# Substitutions in a minibinder against an (S)-ureidoglycine aminohydrolase cupin domain-containing protein

The target was an (S)-ureidoglycine aminohydrolase cupin domain-containing protein.

Target sequence: MTTPNFLSVDTDSVEPEAGAPAPDRLISGDPKFRTWNVEERDGGLYAGIWESTPGKWRIVYDEWEFCHILSGVSVISEDGGEARTVRAGDSFVLRPGFKGSWEVLETTRKEYVIKL

Starting binder sequence: NNLSFEEQVEAAKLIVKLAQNGTPSKILVHELERFFGNEEIKEPLKELYKELRKAKDAYEKAELVKQFVKKHISEELYEELIKV

Here is the predicted structure of the unmutated complex.
């Protein structure tokens, strides 16, 4: 329930936006995104929910993003580094400069906070 | 805001990179308004948002942002965006 000073982050409050990775970033599959961006604050602060069907694509971060996985299974790999499997209940941060890939093995939904 | 040209280039490049990374259209438009907003682009930004929501992938979104910069902000800034 949302008030002037309390904002619920859920999929019921806004219409989702469809998306997909750029063709030159796509590695495998045909992932389709849905994003519910619920909070937009001055100073580049955003919060919402994102979902993708299975697939793998390159990611290059210029933002700071906190992620909390609500459901599904994904593998996040950093160039020159480790692959990390994330599942419901896992939380992590991707920082500016992260380069690698995101692979969705089972449709994944996450909550996020982005700071630009 | 009274951004220097170099600050405008940095902001525009960041927004294009966000689009390329699949950033939601609301964030892209909000960032464009934050750095470049004025009375003349209010309606163009609303039209851009509608176009961005129709884009099928992040490549199309990035191209729409670049063309918006060219048409509604400056051709000089656009030329900096398309340099590799």
């Amino acid at each position: 329930m949302t008030t002037p000073n309390f904002l619920s982050v859920d999929t019921d409050s806004v219409e989702p936006e469809a998306g997909a990775p750029a063709p030159d970033r796509l590695i495998s599959g045909d992932p389709k995104f849905r994003t519910w961006n619920v909070e937009e604050r001055d100073g580049g602060l955003y919060a919402g929910i994102w979902e993708s069907t299975p697939g793998k694509w390159r990611i290059v971060y210029d933002e700071w993003e906190f992620c909390h996985i609500l459901s599904g299974v994904s593998v996040i790999s950093e160039d020159g580094g480790e692959a990390r499997t994330v599942r419901a209940g896992d939380s992590f941060v991707l920082r500016p400069g992260f380069k690698g890939s995101w692979e969705v093995l089972e449709t994944t939904r996450k909550e996020y906070v982005i700071k630009l | 805001n009274n951004l220097s040209f170099e600050e405008q280039v940095e902001a525009a490049k960041l927004i294009v990179k966000l689009a390329q990374n699949g950033t939601p259209s609301k964030i892209l438009v909000h960032e464009l308004e934050r750095f470049f907003g004025n009375e003349e682009i209010k309606e163009p930004l609303k039209e851009l948002y509608k176009e961005l929501r129709k884009a099928k992938d992040a490549y199309e979104k990035a191209e729409l942002v670049k063309q918006f910069v060219k048409k509604h902000i400056s051709e000089e800034l656009y030329e900096e965006l398309i340099k590799v």

All structures and changes in binding described here were computed, not measured.

## H30Y

H30Y gave a predicted loss in binding relative to the starting design, which served as the template. In helix 2 of the binder, H30 lay against target Y46 and formed a hydrogen bond with it. Tyrosine still touched Y46 and also reached target E40, but the hydrogen bond disappeared. The smaller histidine ring probably placed a polar atom where tyrosine could not, and H30 was retained.

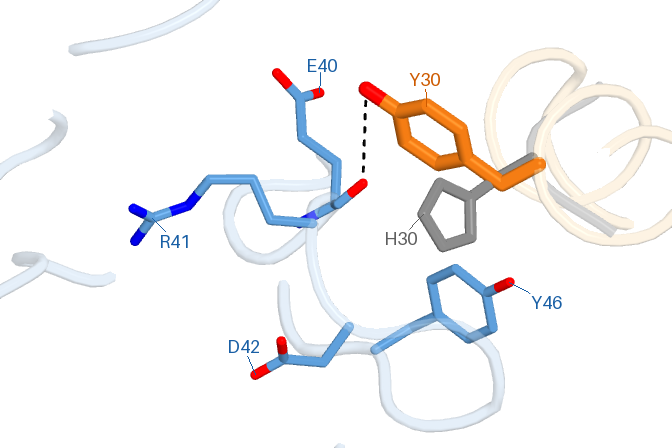
Binder substitution H30Y, with the old side chain in gray, the new one in orange, and target E40, R41, D42 and Y46 in blue. Throughout, dashed lines are the polar contacts of just the one model drawn; the description keeps to bonds found in a majority of the models.

## D57E

The D57E mutant was predicted to bind far more weakly than the template. D57, in the binder loop before helix 4, rested against target A20 and P23. With glutamate there, the binder could not be placed reliably on the target. Because the charge was unchanged, the added length was the likelier cause. The template kept its aspartate.

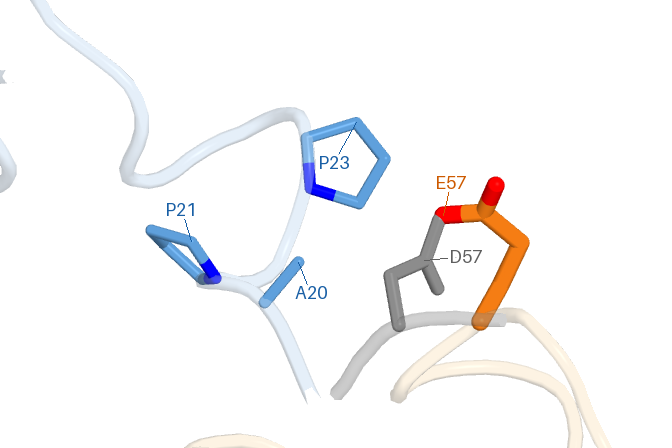
Binder substitution D57E beside target A20, P21 and P23.

## L14V

L14V led to a predicted loss and was set aside. Leucine extended from binder helix 1 to touch target D62, whereas the shorter valine made no consistent contact with the target. A new contact between binder A58 and target P21 did not compensate. Both valine's shorter reach and its lower preference for helices may have contributed.

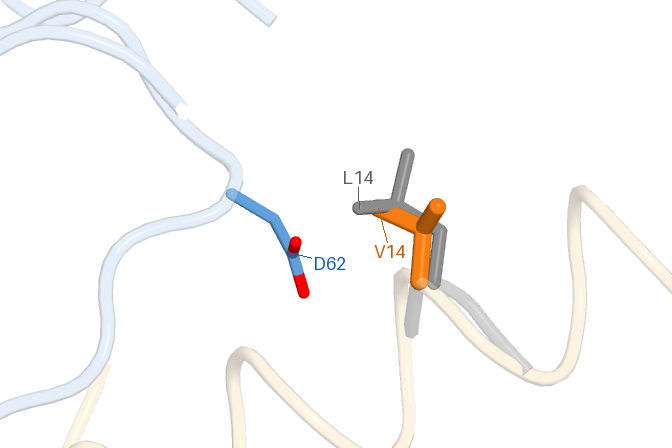
Binder substitution L14V with target D62.

## I27Y

A large predicted loss followed I27Y. In binder helix 2, isoleucine fitted against target N37 and Y46. The mutant had no dependable bound arrangement, so its contacts could not be assigned. A long, rigid aromatic side chain may simply have been too large for the space, and I27 stayed.

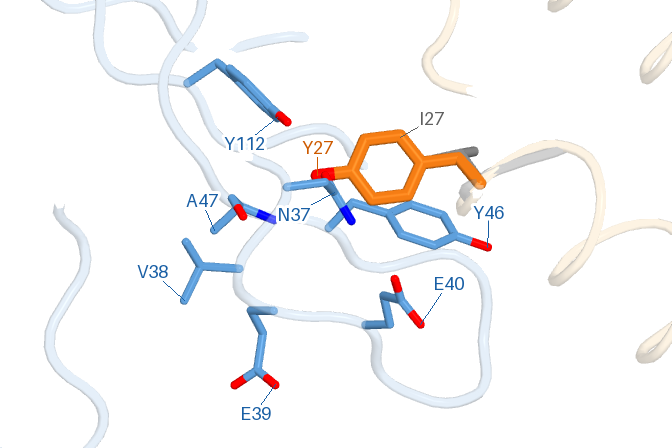
The I27Y mutant laid onto the template's pose, with target N37, V38, E39, E40, Y46, A47 and Y112.

## P24S

P24S produced a predicted gain. Proline, in the binder loop leading into helix 2, lay against target T35. Serine preserved that contact and added a hydrogen bond to target N37, which a proline side chain cannot make. Nearby, binder K26 came to rest against target N37, and binder H30 against target E40. The benefit may have come from the hydroxyl group, from a freer backbone that let helix 2 settle, or from both. This mutant became the template.

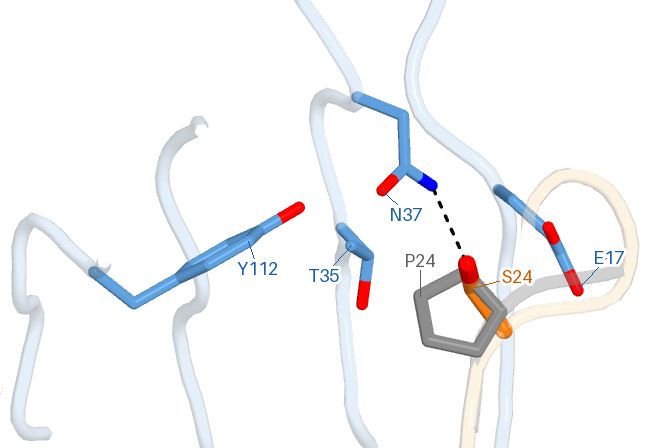
Binder substitution P24S among target E17, T35, N37 and Y112.

## N21L

With N21L, the binder was predicted to bind much more weakly than the P24S template. N21, near the end of binder helix 1, touched target V60 and formed hydrogen bonds with its backbone and with target R25. No trustworthy model of the mutant complex emerged. Leucine is close to asparagine in size but lacks its amide, which suggested that the site depended on polar bonding. The substitution was dropped.

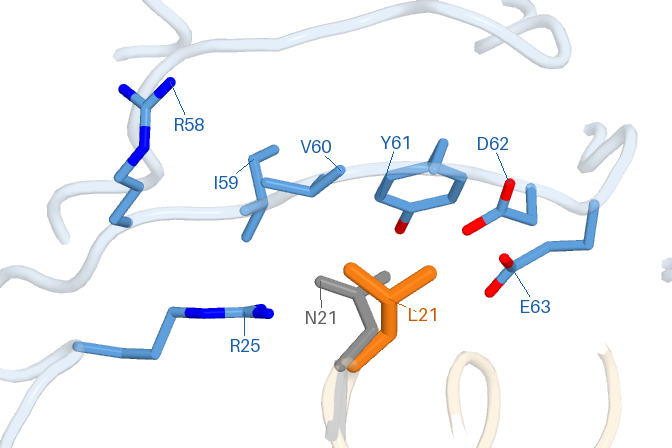
The N21L mutant superimposed on the template's pose, with target R25, R58, I59, V60, Y61, D62 and E63.

## T23N

The T23N mutant was predicted to bind more tightly. In the loop between binder helices 1 and 2, threonine only grazed target E63, whereas asparagine formed a hydrogen bond with it. Binder N21 also gained a hydrogen bond to E63 and a contact with target Y61, and binder L14 touched target D62, as it had in the starting design. An amide reaches farther than threonine's hydroxyl, and this probably helped to organize a polar network around the target's carboxylate. P24S + T23N became the template.

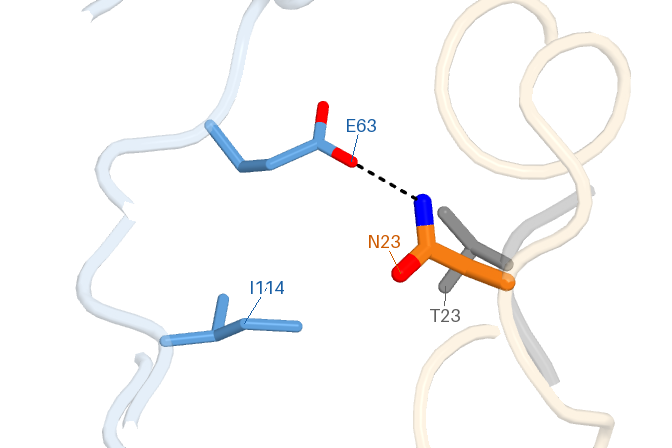
Binder substitution T23N near target E63 and I114.

## K17R

K17R left predicted binding essentially unchanged. K17, in binder helix 1, lay against target D62, and arginine kept this contact while adding a salt bridge to the same residue. An ion pair often repays little more than the cost of removing water from its charges, which could explain the lack of benefit. The template retained lysine.

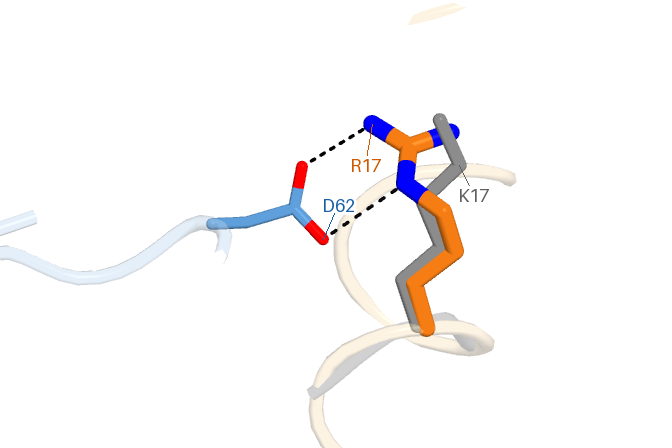
Binder substitution K17R beside target D62.

## D57N

D57N made little difference to predicted binding and was not carried forward. In the binder loop, asparagine maintained aspartate's contact with target A20, though not the one with target P23. The two side chains have nearly the same size and shape. Taken with D57E, the result suggested that compactness mattered more here than negative charge.

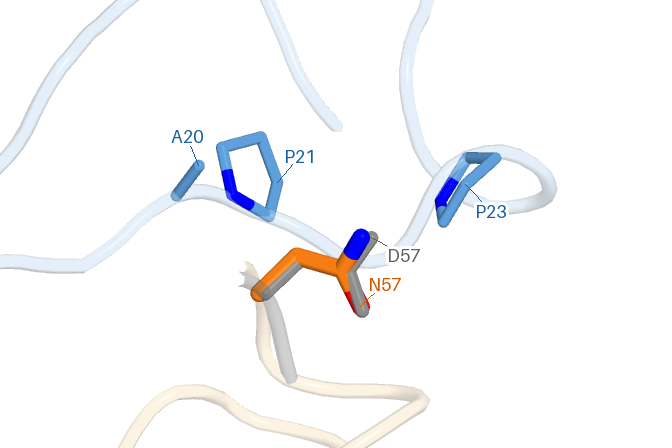
Binder substitution D57N with target A20, P21 and P23.

## K17M

K17M brought a predicted loss. Like lysine, methionine reached from binder helix 1 to target D62, but binder N21 no longer rested against target V60. Since arginine had been tolerated and this uncharged chain of similar length did worse, a positive charge near D62 appeared useful. K17 remained in the template.

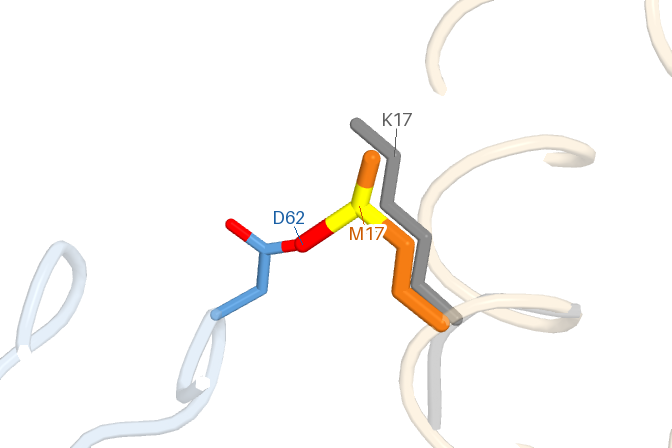
Binder substitution K17M next to target D62.

## S25R

The S25R mutant was predicted to bind more weakly and was discarded. At the start of binder helix 2, serine formed hydrogen bonds to target E17 through both its backbone and its hydroxyl. Arginine kept the backbone bond, lay along E17 and made a salt bridge with it, while binder R53 lost its own packing and salt bridge there. The new ion pair thus only replaced an existing one, and the cost may have lain in crowding or in the missing hydroxyl bond.

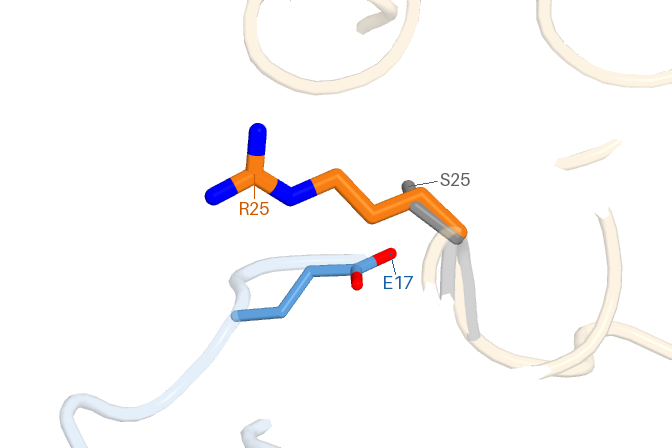
Binder substitution S25R with target E17.

## S25T

For S25T, predicted binding was about level with the template's. Threonine reproduced serine's backbone and side-chain hydrogen bonds to target E17, and its extra methyl group brought no evident advantage. This supported the idea that a small hydroxyl-bearing residue suited the start of binder helix 2. Serine was kept.

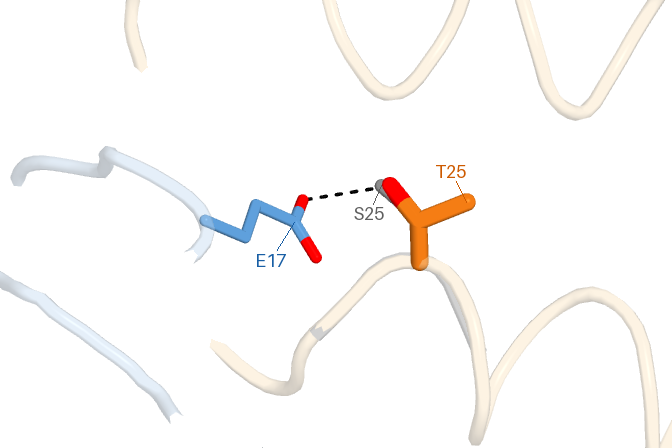
Binder substitution S25T beside target E17.

## N21M

N21M caused a large predicted loss. In the template, binder N21 formed hydrogen bonds to target R25, E63 and the V60 backbone, and touched target V60 and Y61. Methionine lay against target R25, I59 and V60 but made none of those bonds. Neighboring binder residues suffered too: L18 lost its contact with target E63, Q20 its backbone hydrogen bond to target R25, and N23 its hydrogen bond to E63. As with leucine, a nonpolar side chain seemed unable to stand in for the amide, so N21 stayed.

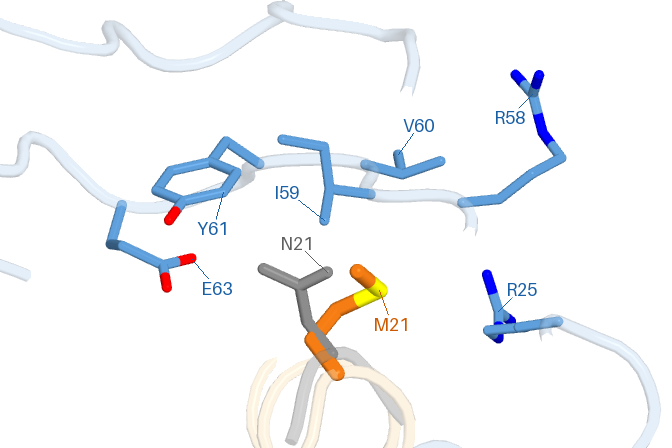
Binder substitution N21M among target R25, R58, I59, V60, Y61 and E63.

## E31H

A predicted loss accompanied E31H. From binder helix 2, glutamate formed a hydrogen bond with target Y46 and lay against both Y46 and target L116. Histidine preserved only the L116 contact. The flexible glutamate was probably better shaped to accept a bond from the tyrosine hydroxyl, and it was retained. As in H30Y, weaker predicted binding coincided with a lost hydrogen bond to Y46.

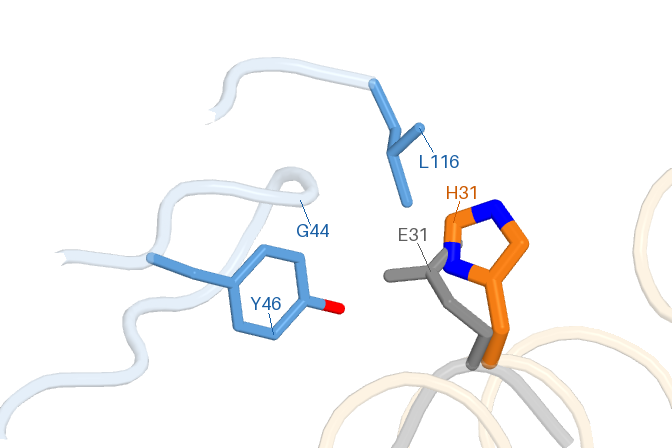
Binder substitution E31H near target G44, Y46 and L116.

## D57K

The D57K mutant was predicted to bind far more weakly and was not kept. Whereas the binder's loop aspartate sat against target A20 and P23, the mutant complex was too uncertain for its contacts to be read. Lysine both reversed the charge and lengthened the side chain. The results for glutamate and asparagine pointed toward length, although an effect of the positive charge could not be excluded.

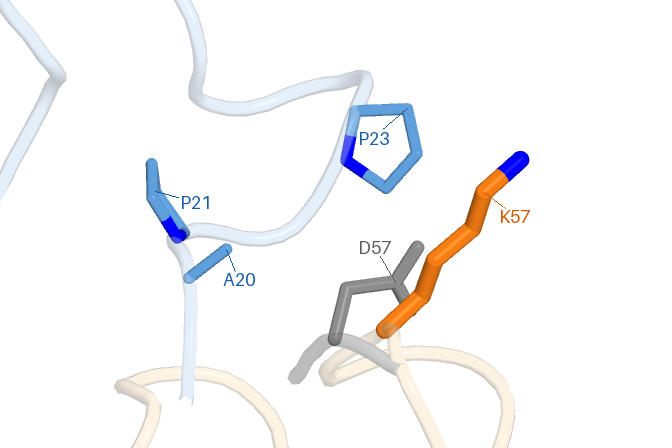
Binder substitution D57K alongside target A20, P21 and P23.

## Y59W

Y59W yielded no appreciable change in predicted binding. Tyrosine, near the start of binder helix 4, touched target A22, and tryptophan did the same. Alanine offers little surface, so the larger ring presumably had nothing more to cover. The template kept Y59.

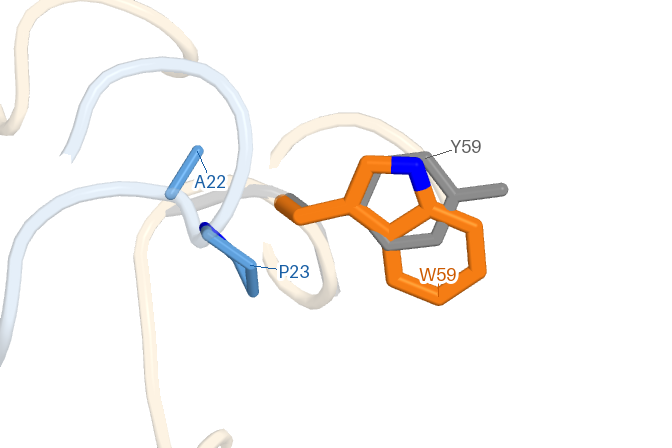
Binder substitution Y59W with target A22 and P23.

## L18K

L18K resulted in a large predicted loss. Leucine in binder helix 1 nestled against target E63 and L116, while the lysine mutant had no convincing placement on the target. Although a nearby glutamate might seem to invite a positive charge, lysine probably disrupted the nonpolar contact with L116 and put a charged group where it was poorly solvated. L18 was retained.

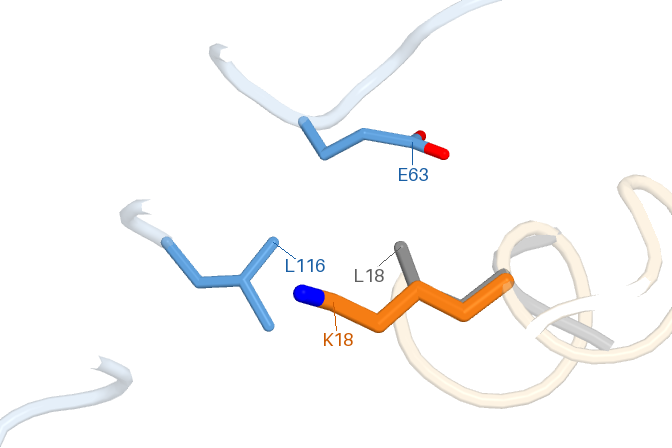
The L18K mutant overlaid on the template's pose, with target E63 and L116.

## D57F

With D57F, predicted binding fell sharply. Phenylalanine touched target A20 and P23, just as aspartate had. Elsewhere, however, binder R53 lost its salt bridge to target E17, and binder Y59 lost contact with target A22. The bulky ring may have displaced the binder loop and its flanking helices, consistent with the poor results for the other larger residues at this position. The template was left unchanged.

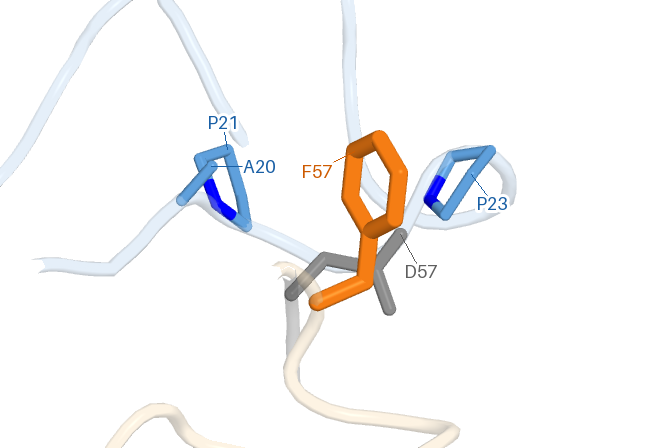
Binder substitution D57F near target A20, P21 and P23.

## R53E

The R53E mutant was predicted to bind about as tightly as the template and was not adopted. From binder helix 3, arginine formed a hydrogen bond to the backbone of target P16, lay against target E17 and made a salt bridge with it. Glutamate merely brushed E17. The contacts did not explain why so much could be removed at no clear cost, but the result suggested that the loss of R53 contacts had not been the main problem in S25R or D57F.

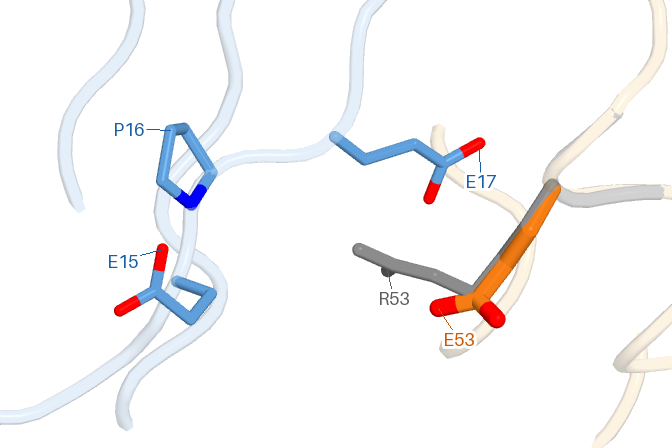
Binder substitution R53E with target E15, P16 and E17.

## The final design: P24S + T23N

The best design carried P24S + T23N and was predicted to bind far more tightly than the starting binder. Both substitutions lay in the loop between helices 1 and 2, and each had given a predicted gain when introduced.

Final binder sequence: NNLSFEEQVEAAKLIVKLAQNGNSSKILVHELERFFGNEEIKEPLKELYKELRKAKDAYEKAELVKQFVKKHISEELYEELIKV

The final interface was modelled with confidence. Binder N23 held its hydrogen bond to target E63. Binder S24 still touched target T35, but its hydrogen bond to target N37 was no longer evident, so that bond may not have been the lasting benefit of serine.

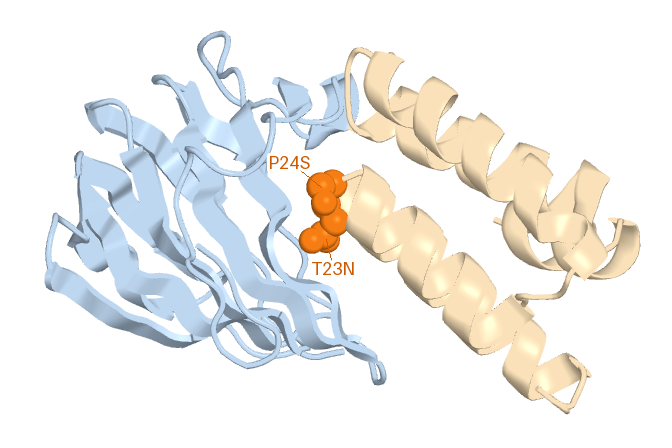
The whole final complex, with the target in pale blue, the binder in pale orange, and the side chains from P24S + T23N as orange spheres.

## What the predictions favored for this target

Around target R25 and V60 to E63, the predictions favored well-placed polar groups. Binder position 21 called for asparagine over nonpolar residues, and asparagine at 23 extended the network to E63. Alongside them, the binder did best with leucine at 14 and 18 and a positive side chain at 17.

Along binder helix 2 and the loop before it, the preferred residues were serine at 24, serine or threonine at 25 facing target E17, and isoleucine at 27 against target Y46, with H30 and E31 supplying hydrogen bonds to that tyrosine. Beside target A20 and P23, binder position 57 needed a compact residue, either aspartate or asparagine. Binder positions 53 and 59 tolerated the one replacement tried at each.

The changes to avoid in the binder, according to the predictions, were larger side chains at 27 and 57, arginine at 25, a shorter one at 14, lysine at 18, removal of the charge at 17, and loss of the hydrogen bonds made by 21, 30 and 31. New salt bridges brought no predicted gain, whereas small, neutral polar residues at 23 and 24 did.